# Side-chain changes in a minibinder against a DUF1722 protein

The target is a DUF1722 domain-containing protein from Nitrosopumilaceae.

Target sequence: MPNTKSFFHTEKHKISEKEIIEFVFQRFHEVKRINKIKNLISFHTANKYMLMAHDQNELKILGDIIASNKKIPFSEIIDEYENHLKLAMSKSPTTKTHTNVIMHIFGYFLKHLNRNEKQIFFDRLEQYRVGKTTLGKILFEINDVSYRFDNTYLASQTYFLLYSDIDSKPLFQPNNQRKYE

Starting minibinder sequence: MNKTEEELAKMTLEELKAYYKEEDKKNKVLVPQFQAAFMALDKAKTKEVLPQINIVSDQLALIKKEIEKKEAQ

Predicted complex (target, then binder):
Amino acid sequence: MPNTKSFFHTEKHKISEKEIIEFVFQRFHEVKRINKIKNLISFHTANKYMLMAHDQNELKILGDIIASNKKIPFSEIIDEYENHLKLAMSKSPTTKTHTNVIMHIFGYFLKHLNRNEKQIFFDRLEQYRVGKTTLGKILFEINDVSYRFDNTYLASQTYFLLYSDIDSKPLFQPNNQRKYE
Amino acid sequence: MNKTEEELAKMTLEELKAYYKEEDKKNKVLVPQFQAAFMALDKAKTKEVLPQINIVSDQLALIKKEIEKKEAQ
Repeated sequence: MPNTKSFFHTEKHKISEKEIIEFVFQRFHEVKRINKIKNLISFHTANKYMLMAHDQNELKILGDIIASNKKIPFSEIIDEYENHLKLAMSKSPTTKTHTNVIMHIFGYFLKHLNRNEKQIFFDRLEQYRVGKTTLGKILFEINDVSYRFDNTYLASQTYFLLYSDIDSKPLFQPNNQRKYE
Repeated sequence: MNKTEEELAKMTLEELKAYYKEEDKKNKVLVPQFQAAFMALDKAKTKEVLPQINIVSDQLALIKKEIEKKEAQ
């Protein structure tokens, strides 16, 4: 993982689409090796938002496959899951699919935000939708807020690892969001 | 209609926890409505729903504050 810390003059190095796909299947191959439904469920749960960004329809199918685990042999579950995981990952995310994911993530902490905080996040999401900020930047900001609310489900999502632009954050940023709390 | 801090202070811990759960159910209806409206670029609907979400989250914050007081003694 690249980890460059120069904020004002440093490069925009982020994880490529190819690297994302490789990471996901490396983790899935571990699930296959262990060959237990518990590990498949953990994989699915940790990757829910990543899958939603790539193909929300395949995400539903993948969930249905897991739900059928007591009706068919696990070897068929894992094979069917792999086939649909390949289909999901064959579609590239778009601004619209990422916007949809971020809106769902906000659903987890909206009740914990005051009115001003909610407005700031919706304004930023709109800025992302119209191309005035980047995905990596908004995901970094969201991840910072999620830690404030101790949300272990959100903290466990590989979506933040895969799409957050931790390398592009300005080294010197005297006025980040945390100072306005 | 939101209860005041004074009204919440008169409730028992068990009543407050039940009230929190009841109010939180409103979010399960409102948040999906807001999400759908936002994604559809329906600004009239987002303007309609967001204040309702704010009313619920204001109440949840007060309930949680009172629960924390009673659990601390």

All structures and binding effects described here are computed predictions, not measurements.

## 1. Y20F and I53Y

The first candidate carries Y20F and I53Y, and its predicted binding is far weaker than that of the starting design, which remains the template. In the binder's second helix, Y20 only grazes target K111, while I53 in the third helix rests against target K118. The candidate cannot be placed reliably on the target, so its contacts are unknown. A bulky ring at position 53 may crowd the interface, but the lost hydroxyl at position 20 could also matter.

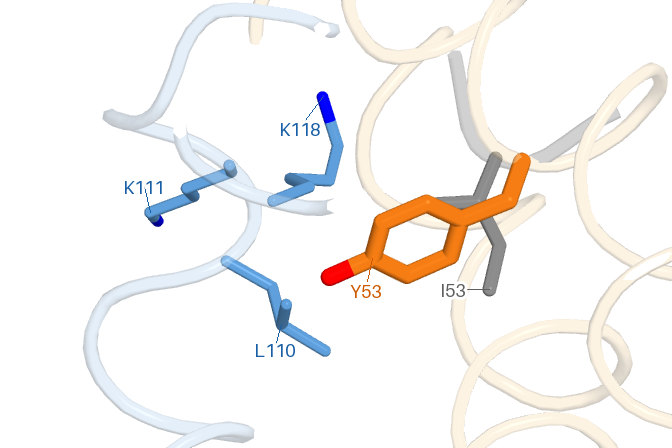
Binder change I53Y laid onto the template's pose, with the old side chain in gray, the new one in orange, and target L110, K111 and K118 in blue. Throughout, dashed lines are the polar contacts of just the one model drawn; the discussion ignores those that don't recur across predictions.

## 2. E14D

E14D leaves predicted binding essentially unchanged. Neither glutamate nor the shorter aspartate makes a lasting contact with the target from this part of the binder's second helix, which probably explains the indifference. The template keeps E14.

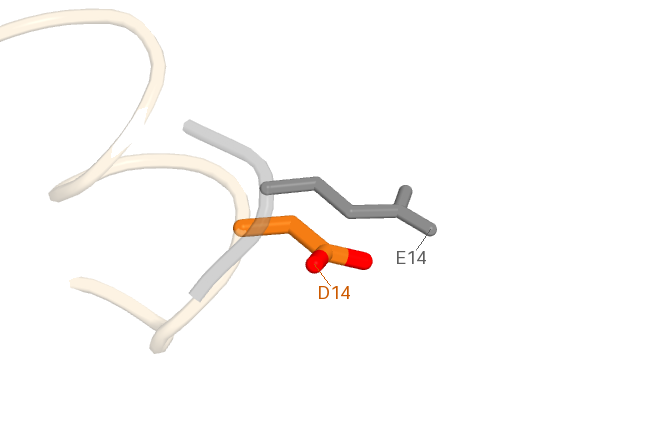
Binder change E14D, with no target residue near enough to be drawn.

## 3. M39N and D58W

Together, M39N and D58W are predicted to destabilize the complex severely. In the template, binder M39 lies against target K96, T99 and N100, and binder D58 forms a salt bridge with target R115. Asparagine offers less nonpolar surface than methionine, and tryptophan cannot supply the negative charge. Either loss could be responsible, but no dependable binding geometry emerges to show which. Neither change is kept.

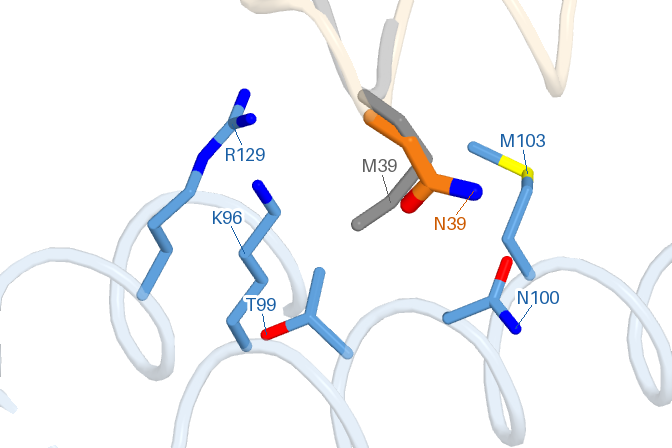
Binder change M39N laid onto the template's pose, near target K96, T99, N100, M103 and R129.

## 4. Q35H and K64E

The candidate with Q35H and K64E outperforms the template in silico. Binder Q35, in the second helix, touches target M103 and hydrogen bonds to its backbone. Histidine stays against M103, adds packing with target H104 and hydrogen bonds to target N100 instead. Its flat, polar ring plausibly suits a site that offers both packing and a bonding partner.

In the binder's third helix, K64 has no persistent contact, and E64 just brushes target H112. The contacts point toward position 35, although the paired changes cannot be credited separately. Binder I53 also gains contact with target L110, and this candidate becomes the template.

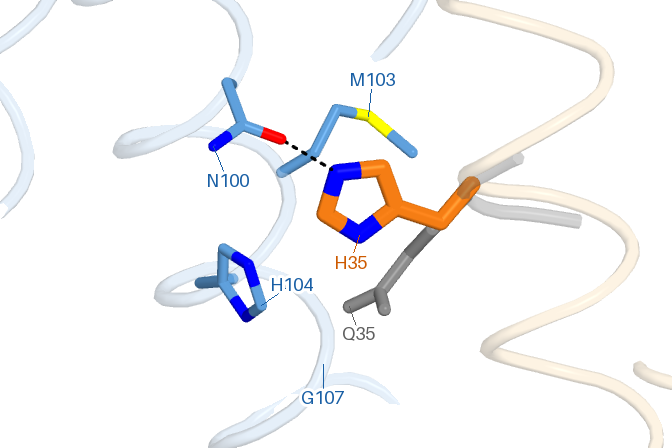
Binder change Q35H beside target N100, M103, H104 and G107.

## 5. F34M and I53L

F34M with I53L is expected to enhance affinity. Binder F34 contacts target M103 and F122, whereas methionine retains only F122. At binder position 53, isoleucine meets target L110 and K118, and leucine only L110. Meanwhile, binder N27 comes to rest against L110.

Since both changed residues lose partners, the contacts do not readily explain the gain. A flexible methionine and a differently branched leucine may let the helices settle more comfortably. Both changes enter the template.

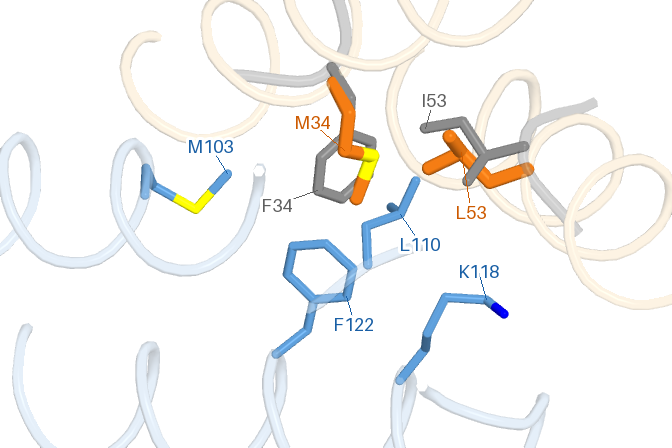
Binder changes F34M and I53L among target M103, L110, K118 and F122.

## 6. L53I and D58E

With L53I and D58E, the candidate performs about as well as the template in silico. The restored isoleucine trades target L110 for K118. Binder E58 preserves the salt bridge with target R115 and also lies along its side chain. Elsewhere, binder N27 leaves target L110, and binder S57 loses its hydrogen bond to target K118. The longer acid appears tolerable here, though opposing effects may cancel. The template retains L53 and D58.

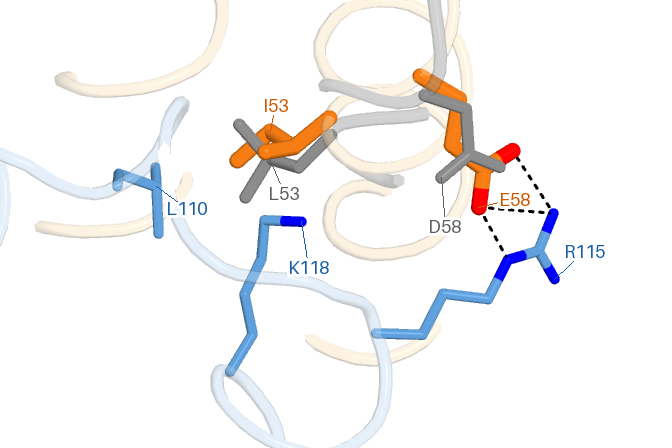
Binder changes L53I and D58E with target L110, R115 and K118.

## 7. F38Q and K43L

When F38Q is paired with K43L, predicted binding is much weaker. The ring of binder F38 sits among target T99, M103, F122, L125 and R129, and its backbone hydrogen bonds to R129. Glutamine keeps that bond and adds another to R129, but gives up packing against T99, L125 and R129.

Binder position 43 has no lasting target contact as either lysine or leucine. Loss of the ring is therefore the likelier cause, suggesting that a hydrogen bond does not make up for underfilling this largely nonpolar site. The template is unchanged.

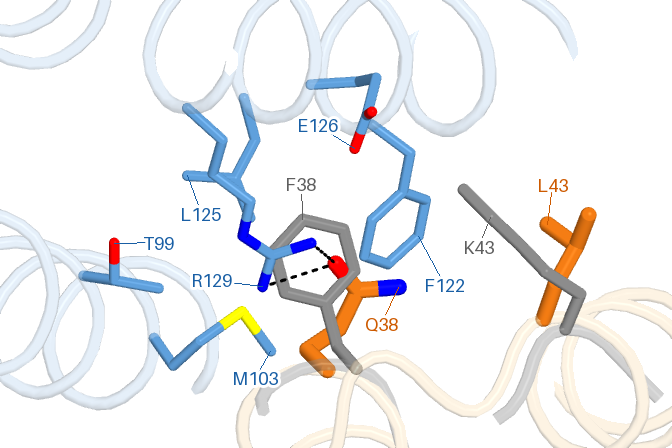
Binder changes F38Q and K43L, shown with target T99, M103, F122, L125, E126 and R129.

## 8. H35F and L53I

The combination of H35F and L53I underperforms in silico by a wide margin. Binder F35 touches target M103 and G107 but lacks histidine's hydrogen bond to target N100 and its contact with target H104. Binder I53 again shifts from target L110 to K118, and binder N27 parts from L110. Because L53I also appears in the neutral sixth candidate, suspicion falls mainly on H35F. Both changes are set aside.

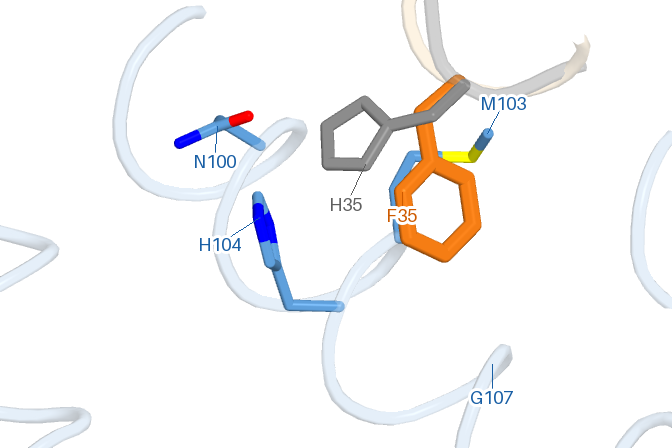
Binder change H35F next to target N100, M103, H104 and G107.

## 9. S57T

On its own, S57T is predicted to stabilize the complex. Serine in the binder's third helix hydrogen bonds to target K118. Threonine preserves this bond and also packs against target K111, presumably because its extra methyl group offers nonpolar surface to the lysine's hydrocarbon stem. The gain comes despite lost contacts between binder N27 and target L110 and between binder L50 and target K118. T57 is carried into the template.

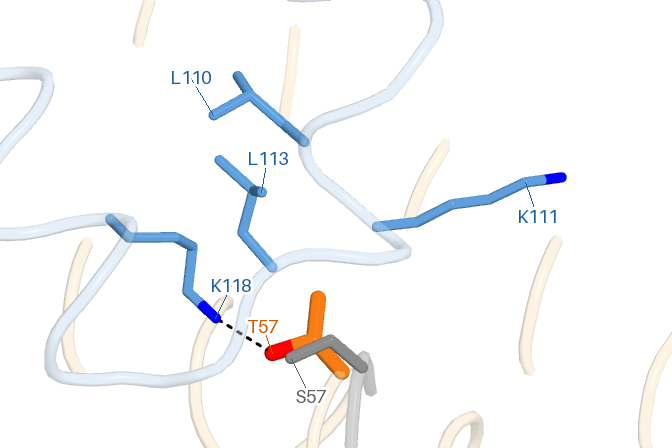
Binder change S57T near target L110, K111, L113 and K118.

## 10. N54Y and T57Q

N54Y and T57Q together are expected to reduce affinity sharply. In the template, binder N54 and T57 each hydrogen bond to target K118, while leaning on target R115 and K111, respectively. Tyrosine lies against R115 and K118, and glutamine against target L110, K111 and K118, but neither hydrogen bond survives. Binder L60 also loses K111. The larger side chains seem to exchange well-placed polar interactions for less useful packing, and the template stands.

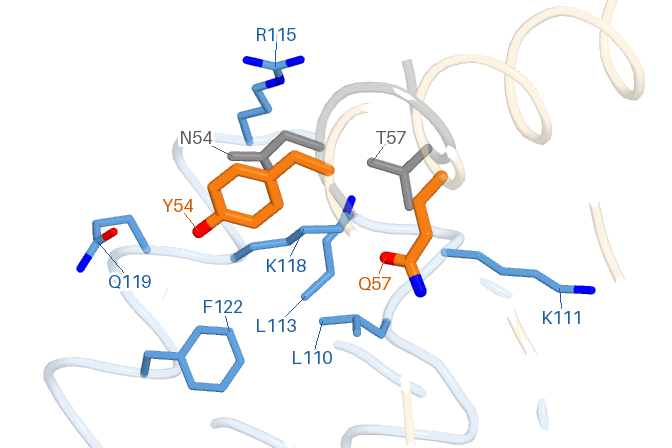
Binder changes T57Q and N54Y amid target residues including L110, K111, R115 and K118.

## 11. L41W and T57Q

For L41W combined with T57Q, predicted binding is weaker. Binder L41, in the loop between the second and third helices, contacts target R129, and tryptophan extends that contact to target V130. Binder Q57 keeps the hydrogen bond to target K118 this time and touches target L110 and K111. However, K111 loses its salt bridge with binder D24 and its packing with binder L60.

The L60 contact disappears in both candidates containing Q57, so the long side chain may disturb the surroundings of K111, though its effect is not isolated. Neither change is adopted.

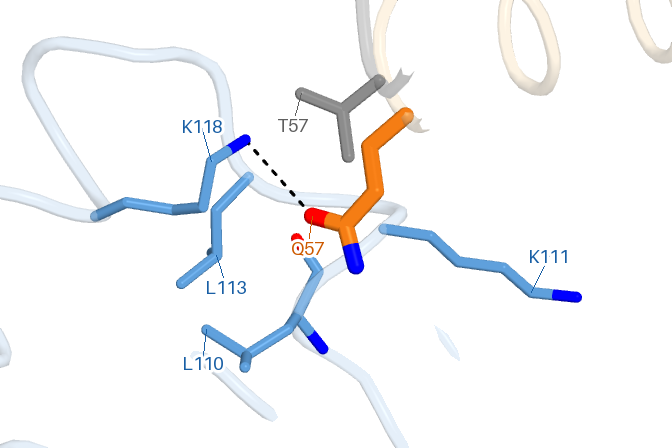
Binder change T57Q with target L110, K111, L113 and K118.

## 12. H35F and N54D

Pairing H35F with N54D is predicted to destabilize the complex greatly. Both changes alter hydrogen-bonding residues, since binder H35 bonds to target N100 and binder N54 to target K118. Aspartate might seem a natural partner for K118 and nearby target R115, but the candidate has no trustworthy bound arrangement, and the acid cannot be judged apart from H35F. The template stays as it is.

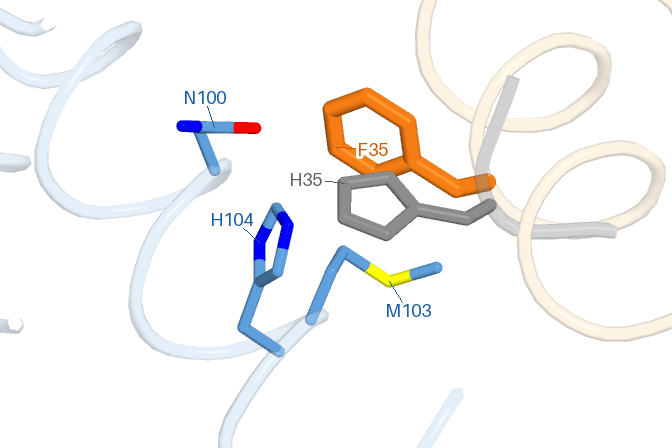
Binder change H35F alongside target N100, M103 and H104.

## 13. H35F and E64K

The candidate bearing H35F and E64K underperforms the template in silico. Binder F35 now spreads across target M103, F106, G107, L110 and F122, yet again lacks histidine's interactions with target N100 and H104. Binder L50 also loses its contact with F122. Binder position 64 merely skims target H112 with either charge. Broader nonpolar contact at position 35 apparently does not replace what histidine provides, and the template keeps H35 and E64.

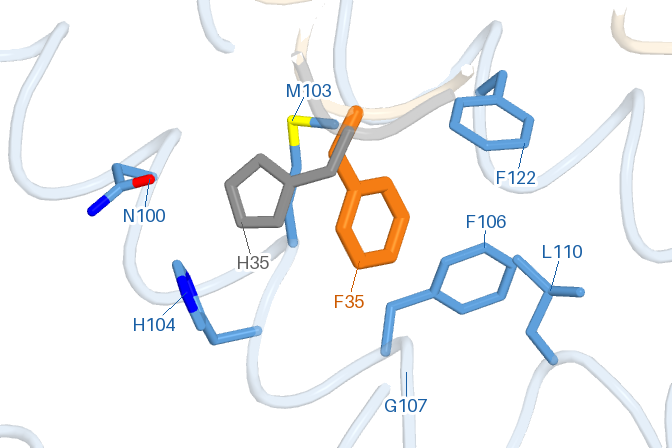
Binder change H35F among target N100, M103, H104, F106, G107, L110 and F122.

## 14. M39S and D58E

M39S with D58E is expected to reduce affinity drastically. Serine is probably too short to cover target K96, T99 and N100 as binder M39 does, whereas glutamate retains the charge that pairs binder position 58 with target R115. The candidate's placement is too uncertain to confirm either point. Still, D58E is tolerated in the sixth candidate, making M39S the more likely cause. The pair is discarded.

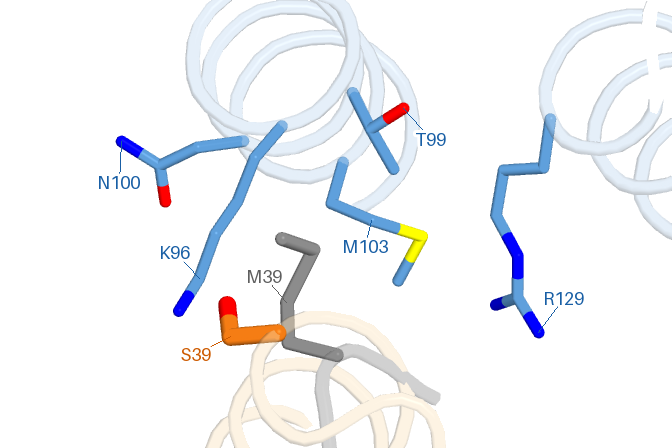
Binder change M39S near target K96, T99, N100, M103 and R129.

## 15. L50S and D58G

With L50S and D58G, both in the binder's third helix, predicted binding is far weaker. These changes remove the leucine that rests on target F122 and the acid that pairs with target R115. Glycine may also loosen the helix. No reliable model of the complex is available to distinguish these effects, and the template is retained.

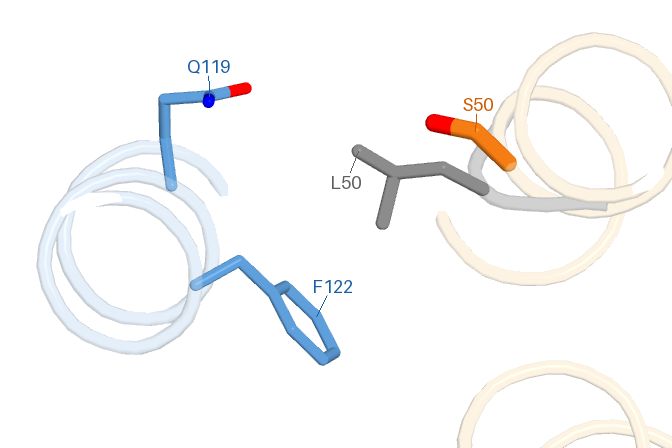
Binder change L50S laid onto the template's pose, beside target Q119 and F122.

## 16. H35L

The single change H35L is predicted to destabilize the complex strongly. Leucine packs against target M103 and H104 as histidine does, but cannot hydrogen bond to target N100. Farther away, binder L60 loses contact with target K111. Together with the phenylalanine candidates, this suggests that binder position 35 needs polar character as well as packing. H35 stays.

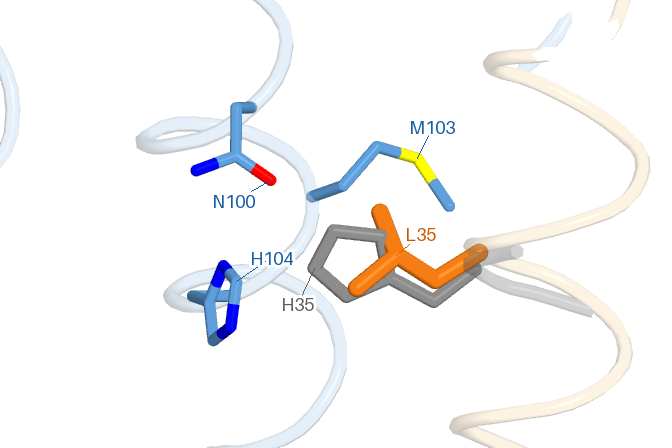
Binder change H35L with target N100, M103 and H104.

## What the target wants from a binder

The best design overall is the ninth candidate, which carries F34M, Q35H, I53L, S57T and K64E. Its predicted binding is far stronger than that of the starting design, and its interface is modelled with confidence.

Final minibinder sequence: MNKTEEELAKMTLEELKAYYKEEDKKNKVLVPQMHAAFMALDKAKTKEVLPQLNIVTDQLALIEKEIEKKEAQ

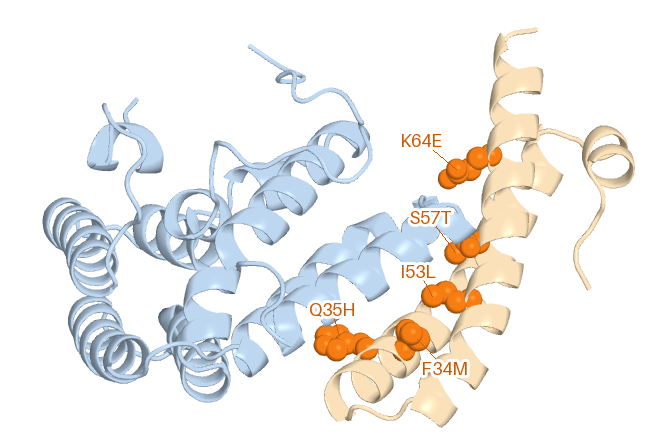
The whole final complex, with the target in pale blue, the binder in pale orange and the side chains that differ from the start as orange spheres.

Along the binder's second helix, the predictions favor substantial nonpolar side chains beside a polar ring. Aromatic F38 fills the site lined by target T99, M103, F122, L125 and R129, while binder M39 covers target K96, T99 and N100. Binder H35 combines packing with a hydrogen bond to N100. Binder M34 and L50 meet target F122, and loop residue L41 meets target R129.

Around the target's basic residues, the predictions favor compact hydrogen-bonding groups and acids. Binder N54 and T57 bond to target K118, binder T57 and L60 pack against target K111, and binder D24 and D58 pair with target K111 and R115, respectively. Of the retained changes, only S57T is introduced alone, so the individual benefits of the others are less certain.

The predictions argue most directly against a purely hydrophobic residue at binder position 35. Paired changes also caution against smaller polar residues at positions 38, 39 and 50, bulky rings at 53 and 54, a long side chain at 57, and loss of the acid at 58.